The target was the sulfurtransferase TusA family protein from Ignisphaera aggregans.

Target sequence: MPLVLDLTGENVTCVEHPIVKVVKTLNEIQESEVVVIVSKDDIPSVKILEMIAEKMKFRITEVSEDNNVIKAKLVRETSK

Starting antibody Fv, with heavy chain (HC) and light chain (LC) each numbered sequentially: VH: QVQLVQSGAEVKKPGASVKVSCKASGYTSTSSLIHWVRQAPGQGLEWMGETLALAGLETYNEKFKGKATMTRDTSTSTAYMELSSLRSEDTAVYYCTIWDGSEYELRYWGQGTLVTVSS VL: DIVMTQTPLSLSVTPGQPASISCRSSQSLLFLLGDNYLEWYLQKPGQSPKLLIYKASNRFSGVPDRFSGSGSGTGFTLKISRVEAEDVGVYYCFQYVKAPYTFGGGTKLEIK

Predicted structure:
């Protein structure tokens, strides 16, 4: 069952920028999969999410976007 | 409209360091990526690395790990690249370029900073 | 690393004639949304590079419509339908699918 990190709309806080929240969450979770949902106002491109994922040893396996939102499934890379 | 203004040309001796600055004006986005690209005299373009300051993330081209250190000061909208232990082969023009969240990666380029390393 | 191979290394073109520049990548440049993460840049003498084409086929704002990009996956082409004197410089393809991001070796365009 995938964990969902929804950083859009009423789920957004003023305490941390969504980029920081994604990095912290990926660093802290034990789950092998997480779905990240972000506003394009905060993270404007899948490319930024991909950079974050690679650094945190995750890979984006599915992505969709509309006018305002990116939704991406991140899967923890297997150890080598 | 974004403008990137880089620090002036530098002449250094082998073994010294240099810190090139790149100040963005007319635009400040904490989610932007800043890239550094070098061009040795008469040569092509070579990507050195990128930074995403808000996340504290950097990706270096392995060729430049240990040579280059990339930092940003978001309060002044300025990116820095420090080159250490300079050698003559580090002589090049160094460009900063910023991706501003658009669909194109290297949209805005600084004017370049010539670093000359000579004995 | 993704190797980007441009051909030809140089072109000499009569004004008003077409030009074509090829870029091949050692790996596919298709990314997660089906876009090709390939760009074309022109560096005029003494200037910083300037964006011409993004995502393989889209002209950047202000770029004349005589420039067109095509291709997908590993093979890409930049075409200039009628070369003008202002088109002189070095053309680079650039991939940003996978770090380290890499440029092609460049293609010098001259007017003969």
């Amino acid at each position: 069952m995938p964990l969902v990190l929804d950083l859009t709309g009423e789920n957004v806080t003023c305490v941390e920028h969504p980029i920081v929240k994604v990095v912290k969450t990926l660093n802290e979770i034990q789950e092998s999969e997480v779905v990240v949902i972000v506003s394009k106002d905060d993270i404007p491109s899948v490319k930024i999410l991909e950079m974050i994922a690679e650094k945190m040893k995750f890979r984006i396996t599915e992505v969709s976007e509309d006018n305002n939102v990116i939704k991406a499934k991140l899967v923890r890379e297997t150890s080598k | 409209q974004v403008q990137l203004v880089q620090s002036g040309a530098e002449v250094k001796k082998p073994g010294a360091s240099v810190k090139v600055s790149c100040k963005a004006s007319g635009y400040t986005s904490t989610s932007s990526l800043i890239h550094w690209v070098r061009q040795a005299p008469g040569q092509g373009l070579e990507w050195m690395g990128e930074t995403l300051a808000l996340a504290g993330l950097e990706t270096y081209n392995e060729k430049f790990k240990g040579k280059a250190t990339m930092t940003r000061d978001t309060s002044t909208s300025t990116a820095y690249m420090e080159l250490s232990s300079l050698r003559s082969e580090d002589t090049a023009v160094y460009y900063c370029t910023i991706w501003d969240g658009s669909e194109y990666e290297l949209r805005y380029w600084g004017q370049g900073t010539l670093v000359t390393v000579s004995s | 690393d993704i190797v980007m191979t441009q051909t030809p290394l140089s072109l000499s073109v009569t004004p008003g004639q077409p030009a074509s520049i090829s870029c091949r990548s050692s790996q596919s440049l298709l990314f997660l949304l089906g876009d090709n993460y390939l760009e074309w840049y022109l560096q005029k003498p003494g200037q910083s590079p300037k964006l011409l084409i993004y995502k393989a086929s889209n002209r950047f704002s202000g770029v004349p419509d005589r420039f067109s990009g095509s291709g997908s996956g590993t093979g890409f082409t930049l075409k200039i339908s009628r070369v003008e004197a202002e088109d002189v410089g070095v053309y680079y393809c650039f991939q940003y699918v996978k770090a380290p991001y890499t440029f092609g070796g460049g293609t010098k365009l001259e007017i003969k």

Every structure and binding outcome described here was computed rather than measured.

HC Leu33Arg was predicted to diminish binding greatly. The CDR-H1 leucine had packed against target Met51, and with arginine no reliable pose emerged. A charge probably suited this nonpolar helix surface poorly. The starting design remained the parent sequence.

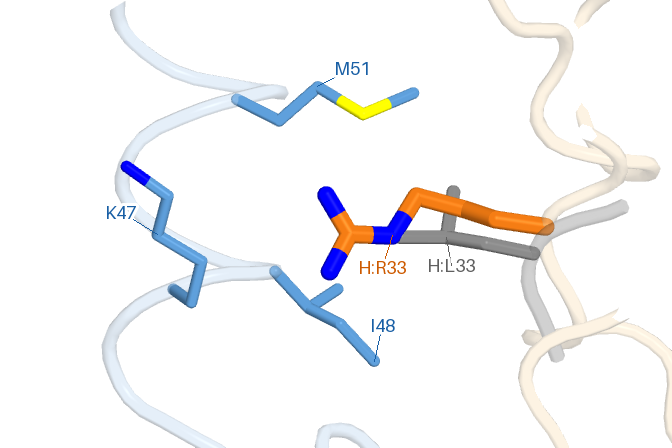
HC Leu33Arg near target Lys47, Ile48 and Met51, with the old side chain gray, the new one orange and target residues blue. In every panel, a dashed line is a polar contact in that particular model; some don't hold up in repeat predictions, and the text doesn't count them.

HC Leu52Pro/Leu54Ala was predicted to be very harmful and was dropped. In CDR-H2, Leu52 had covered target Ile19, Met51 and Ile52, and Leu54 had met target His17 and Val20. The design could not be placed confidently, perhaps because smaller side chains left this hydrophobic patch unfilled.

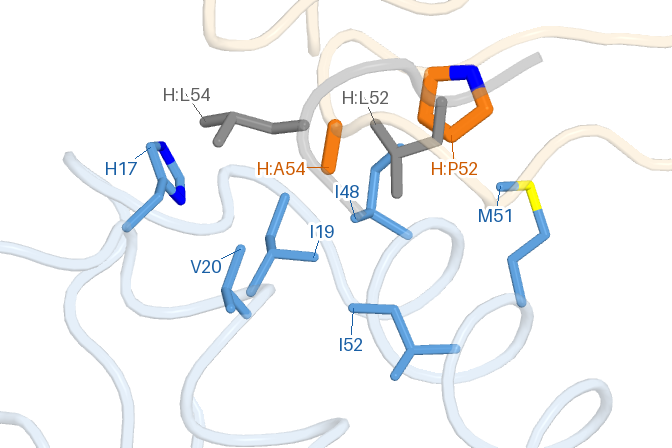
HC Leu52Pro/Leu54Ala near target His17, Ile19, Val20, Met51 and Ile52.

HC Ser31Trp/Leu52Phe/Ala55Met was predicted to bind far more weakly and was discarded. Ser31 and Ala55 had only grazed the target, both near its Ile19, which Leu52 also covered. The pose became uncertain, so crowding by the larger side chains was only a possible explanation.

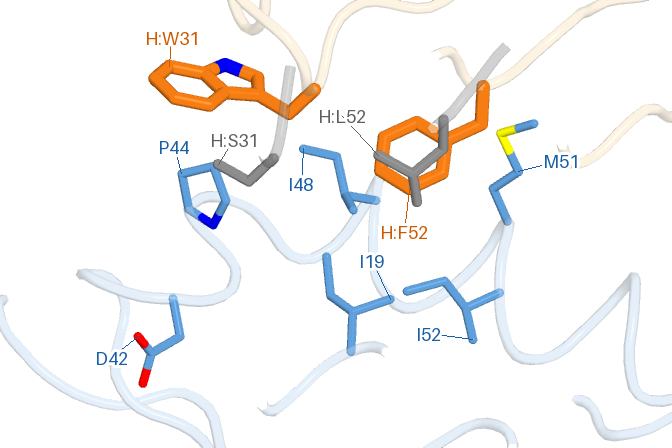
HC Leu52Phe and Ser31Trp near target Ile19, Pro44, Ile48 and Met51.

HC Ser102Lys/Tyr104His was predicted to boost binding and became the parent sequence. Neither CDR-H3 position had made steady contact. Afterwards Lys102 brushed target Pro44, His104 remained free, and LC Leu32 gained packing on target Val46. These small changes did not clearly explain the gain.

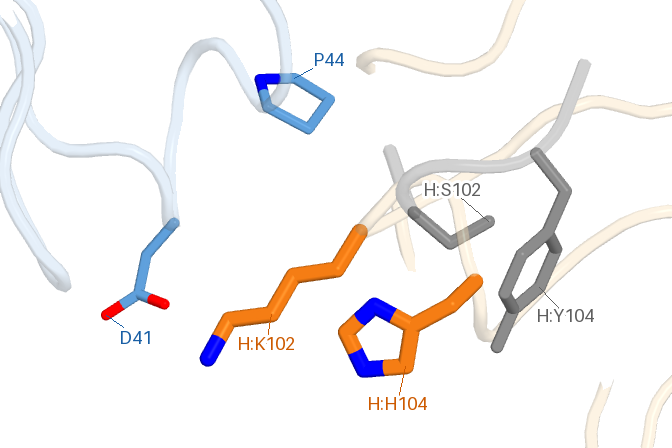
HC Ser102Lys/Tyr104His near target Asp41 and Pro44, with the old binder laid onto the new pose.

HC Thr30Leu with LC Tyr96Met was predicted to be harmless but no better, and the parent sequence stood. Leu30 turned a glancing contact with target His17 into packing. In CDR-L3, Met96 kept the hydrogen bond to target Lys47, which came from the backbone.

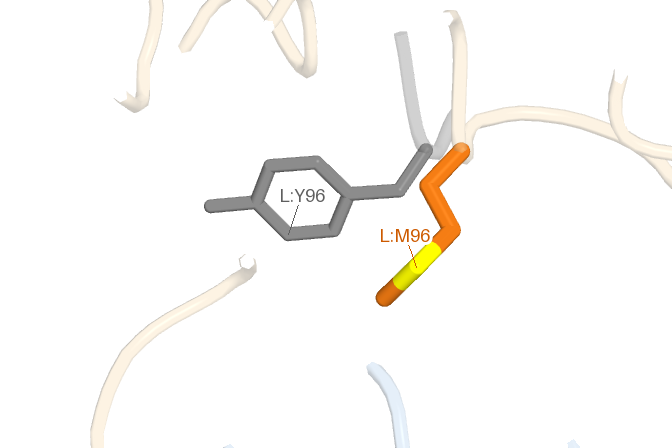
LC Tyr96Met, with no target residue close enough to be drawn.

LC Ala99Thr left predicted binding about the same and was not kept. The CDR-L3 alanine had no steady partner, and threonine only just reached target Glu54.

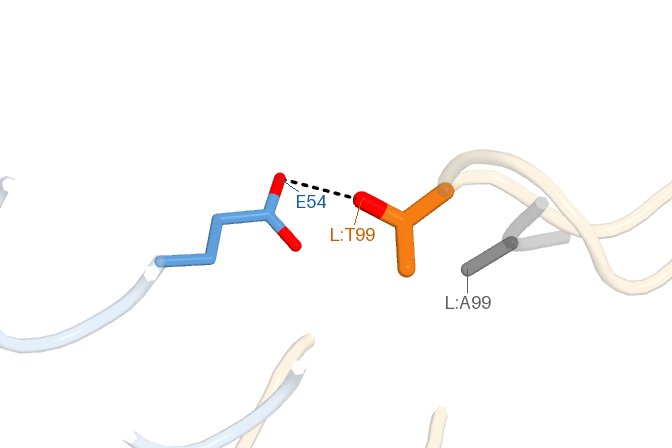
LC Ala99Thr beside target Glu54.

HC Thr30Pro/Leu33Phe with LC Ala99Thr was predicted to bind more tightly and became the parent sequence. Pro30 packed on target His17, Phe33 extended the old contact with target Met51 to Ile48 and Lys55, and Thr99 hydrogen-bonded to target Glu54. HC Glu50 left target Met51 for a salt bridge with Lys55, which lost its hydrogen bond to the HC Glu58 backbone. The broad aromatic ring plausibly helped, though its effect was not isolated.

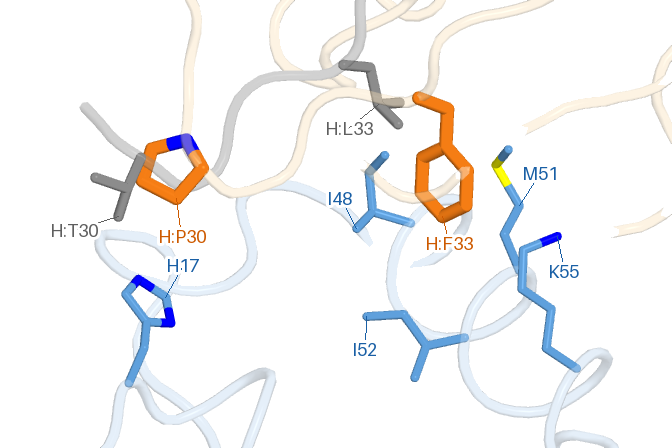
HC Leu33Phe and Thr30Pro near target His17, Ile48, Met51 and Lys55.

HC Trp99Phe with LC Phe31Asn/Tyr101Asn was predicted to be helpful and was adopted as the parent sequence. Phe99 kept tryptophan's contacts with target Lys47 and Met51 and added Ile48, while the HC Gly101 backbone bonded to target Ser45. Asn31 gave up packing on target Val46, Lys47 and Glu50, and Asn101 lost tyrosine's faint contacts. The smaller residues may together have let CDR-H3 settle against the helix.

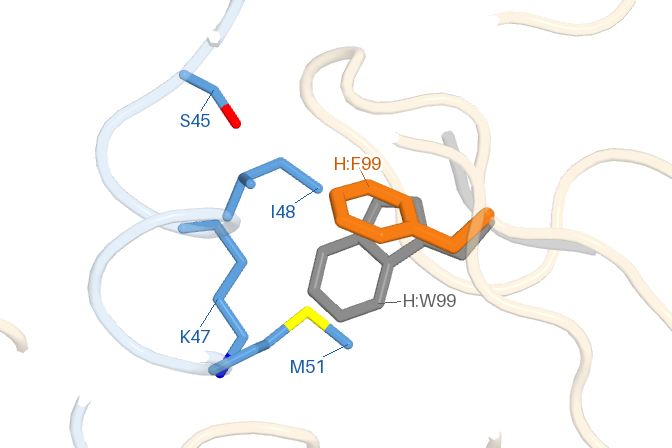
HC Trp99Phe near target Ser45, Lys47, Ile48 and Met51.

HC Thr59Ile/Phe99Lys with LC Tyr37Trp was predicted to diminish binding sharply and was rejected. Ile59 still touched target Lys55 but lacked threonine's hydrogen-bonding hydroxyl. Lys99 lost all of phenylalanine's packing, possibly repelled by target Lys47. In CDR-L1, Trp37 stayed on target Lys47 but lost tyrosine's packing and hydrogen bond with target Glu50.

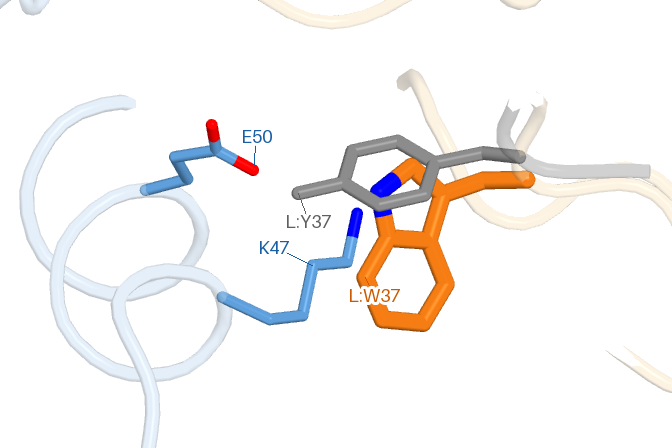
LC Tyr37Trp near target Lys47 and Glu50.

HC Pro30Asn/Thr59Gln with LC Tyr37His was predicted to bind much more weakly and was set aside. Asn30 left target His17, and Gln59 lost the hydrogen bond to target Lys55. His37 bonded to target Lys47 but no longer engaged Glu50, suggesting that polarity could not replace the reach of tyrosine.

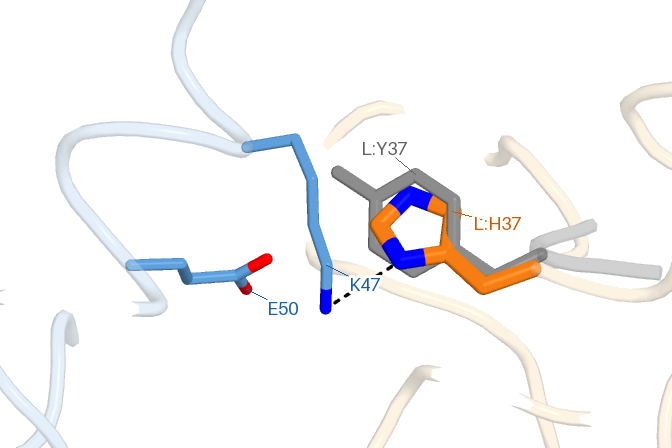
LC Tyr37His near target Lys47 and Glu50.

HC Pro30Asn with LC Asn31Ser/Leu33Ile was predicted to be neutral, so the parent sequence was retained. Asn30 only skimmed target His17, Ser31 grazed target Glu50 as asparagine had, and Ile33 held target Val46 but lost Val63. These contacts seemed dispensable, which pointed to HC 59 or LC 37 as the likelier cause of the previous decline.

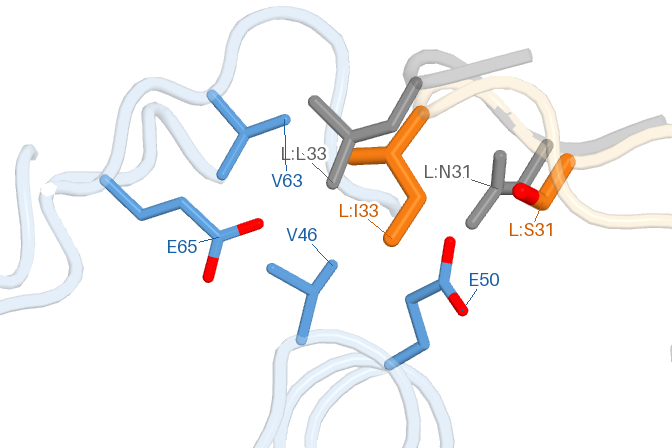
LC Asn31Ser/Leu33Ile near target Val46, Glu50, Val63 and Glu65.

HC Phe99Trp with LC Tyr37Leu/Tyr96Phe was predicted to be harmful and was not carried forward. Trp99 moved from target Lys47 and Met51 toward Ser45, keeping Ile48. Leu37 made no steady contact, and Phe96 lost the backbone bond to target Lys47. A new salt bridge from HC Glu50 to that lysine apparently did not compensate.

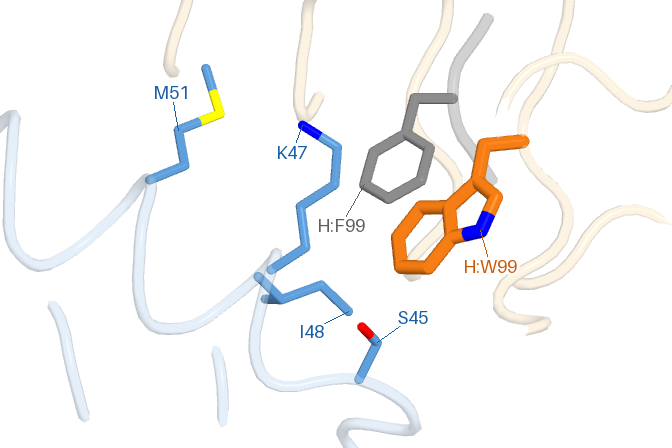
HC Phe99Trp near target Ser45, Lys47, Ile48 and Met51.

HC Leu54Pro/Lys102Ile was predicted to bind more weakly and was dropped. Pro54 kept leucine's contacts with target His17, Ile19 and Val20, and position 102 stayed peripheral, so local contacts explained little. Proline may have shifted the loop, since HC Glu50 lost packing on target Lys55 and HC Phe99 left target Ile48.

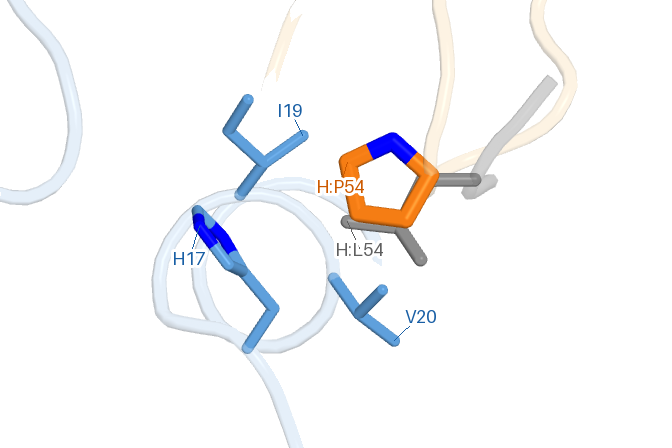
HC Leu54Pro near target His17, Ile19 and Val20.

LC Tyr96Arg was predicted to diminish binding, and the parent sequence stood. The backbone bond to target Lys47 survived, but the packing on it disappeared, as did the contacts between LC Tyr37 and target Glu50. Because uncharged methionine had been tolerated here, a positive charge beside the lysine was the likely problem.

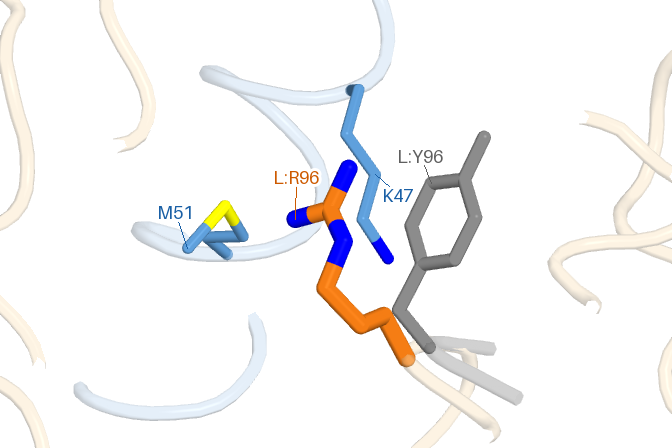
LC Tyr96Arg near target Lys47 and Met51.

HC Glu105Tyr was predicted to boost binding and became the parent sequence. The CDR-H3 glutamate had scarcely reached target Lys47 and Met51, whereas tyrosine packed on both. The ring probably suited methionine and the aliphatic stem of lysine better than a carboxylate did.

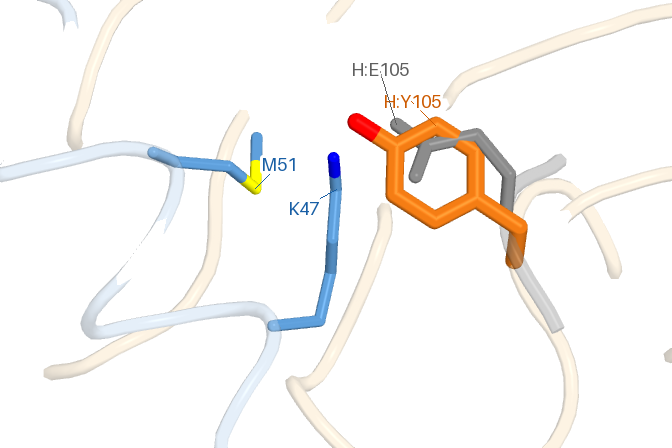
HC Glu105Tyr near target Lys47 and Met51.

HC Ser31Glu with LC Leu32Lys/Tyr37Asp was predicted to be harmful and was rejected. Glu31 traded target Ile48 for Pro44. Lys32 formed a salt bridge with target Glu50 but kept only Ile60 of leucine's packing along target strand residues 60 to 63. Asp37 lost target Glu50 and hardly touched Lys47. The lost contacts apparently outweighed the new charge pair.

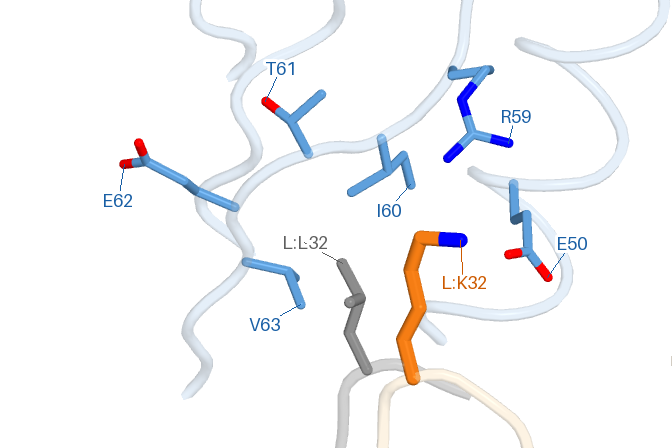
LC Leu32Lys near target Glu50, Ile60, Thr61, Glu62 and Val63.

The best design carried HC Thr30Pro/Leu33Phe/Trp99Phe/Ser102Lys/Tyr104His/Glu105Tyr and LC Phe31Asn/Ala99Thr/Tyr101Asn. It was predicted to bind far more tightly than the starting design, with a confidently modelled interface.

Final sequence: VH: QVQLVQSGAEVKKPGASVKVSCKASGYTSPSSFIHWVRQAPGQGLEWMGETLALAGLETYNEKFKGKATMTRDTSTSTAYMELSSLRSEDTAVYYCTIFDGKEHYLRYWGQGTLVTVSS VL: DIVMTQTPLSLSVTPGQPASISCRSSQSLLNLLGDNYLEWYLQKPGQSPKLLIYKASNRFSGVPDRFSGSGSGTGFTLKISRVEAEDVGVYYCFQYVKTPNTFGGGTKLEIK

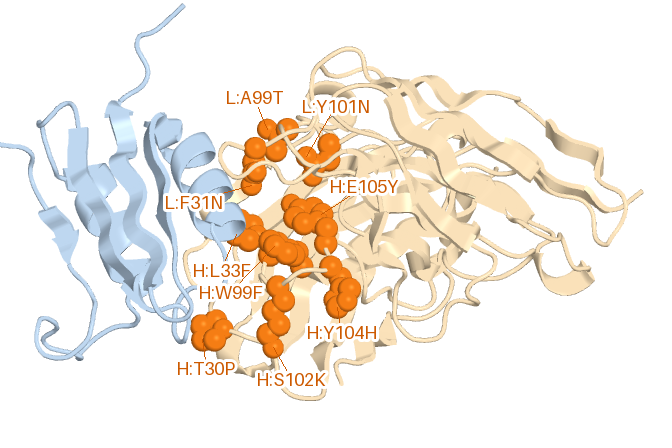
The final complex, with the target pale blue, the binder pale orange and side chains that differ from the start as orange spheres.

The predictions favored aromatic cover of the target helix at Lys47, Ile48 and Met51, supplied by HC Phe33, Phe99 and Tyr105. Leucines suited the flanks, with HC 52, 54 and 57 over the target surface around Ile19, Val20 and Val23, and LC 32 along the strand. The favored polar pairs were LC Tyr37 with target Glu50, LC Thr99 with target Glu54, and HC Glu50 and Thr59 with target Lys55. Backbone bonds ran from LC 96 to target Lys47 and from HC 101 to target Ser45, while HC 30 and LC 31 and 33 tolerated some variation.

The predictions disfavored arginine at HC 33 or LC 96. They also went against every design that placed lysine at HC 99 or replaced LC Tyr37, HC Thr59, HC Leu52 or HC Leu54, although those substitutions always came with others.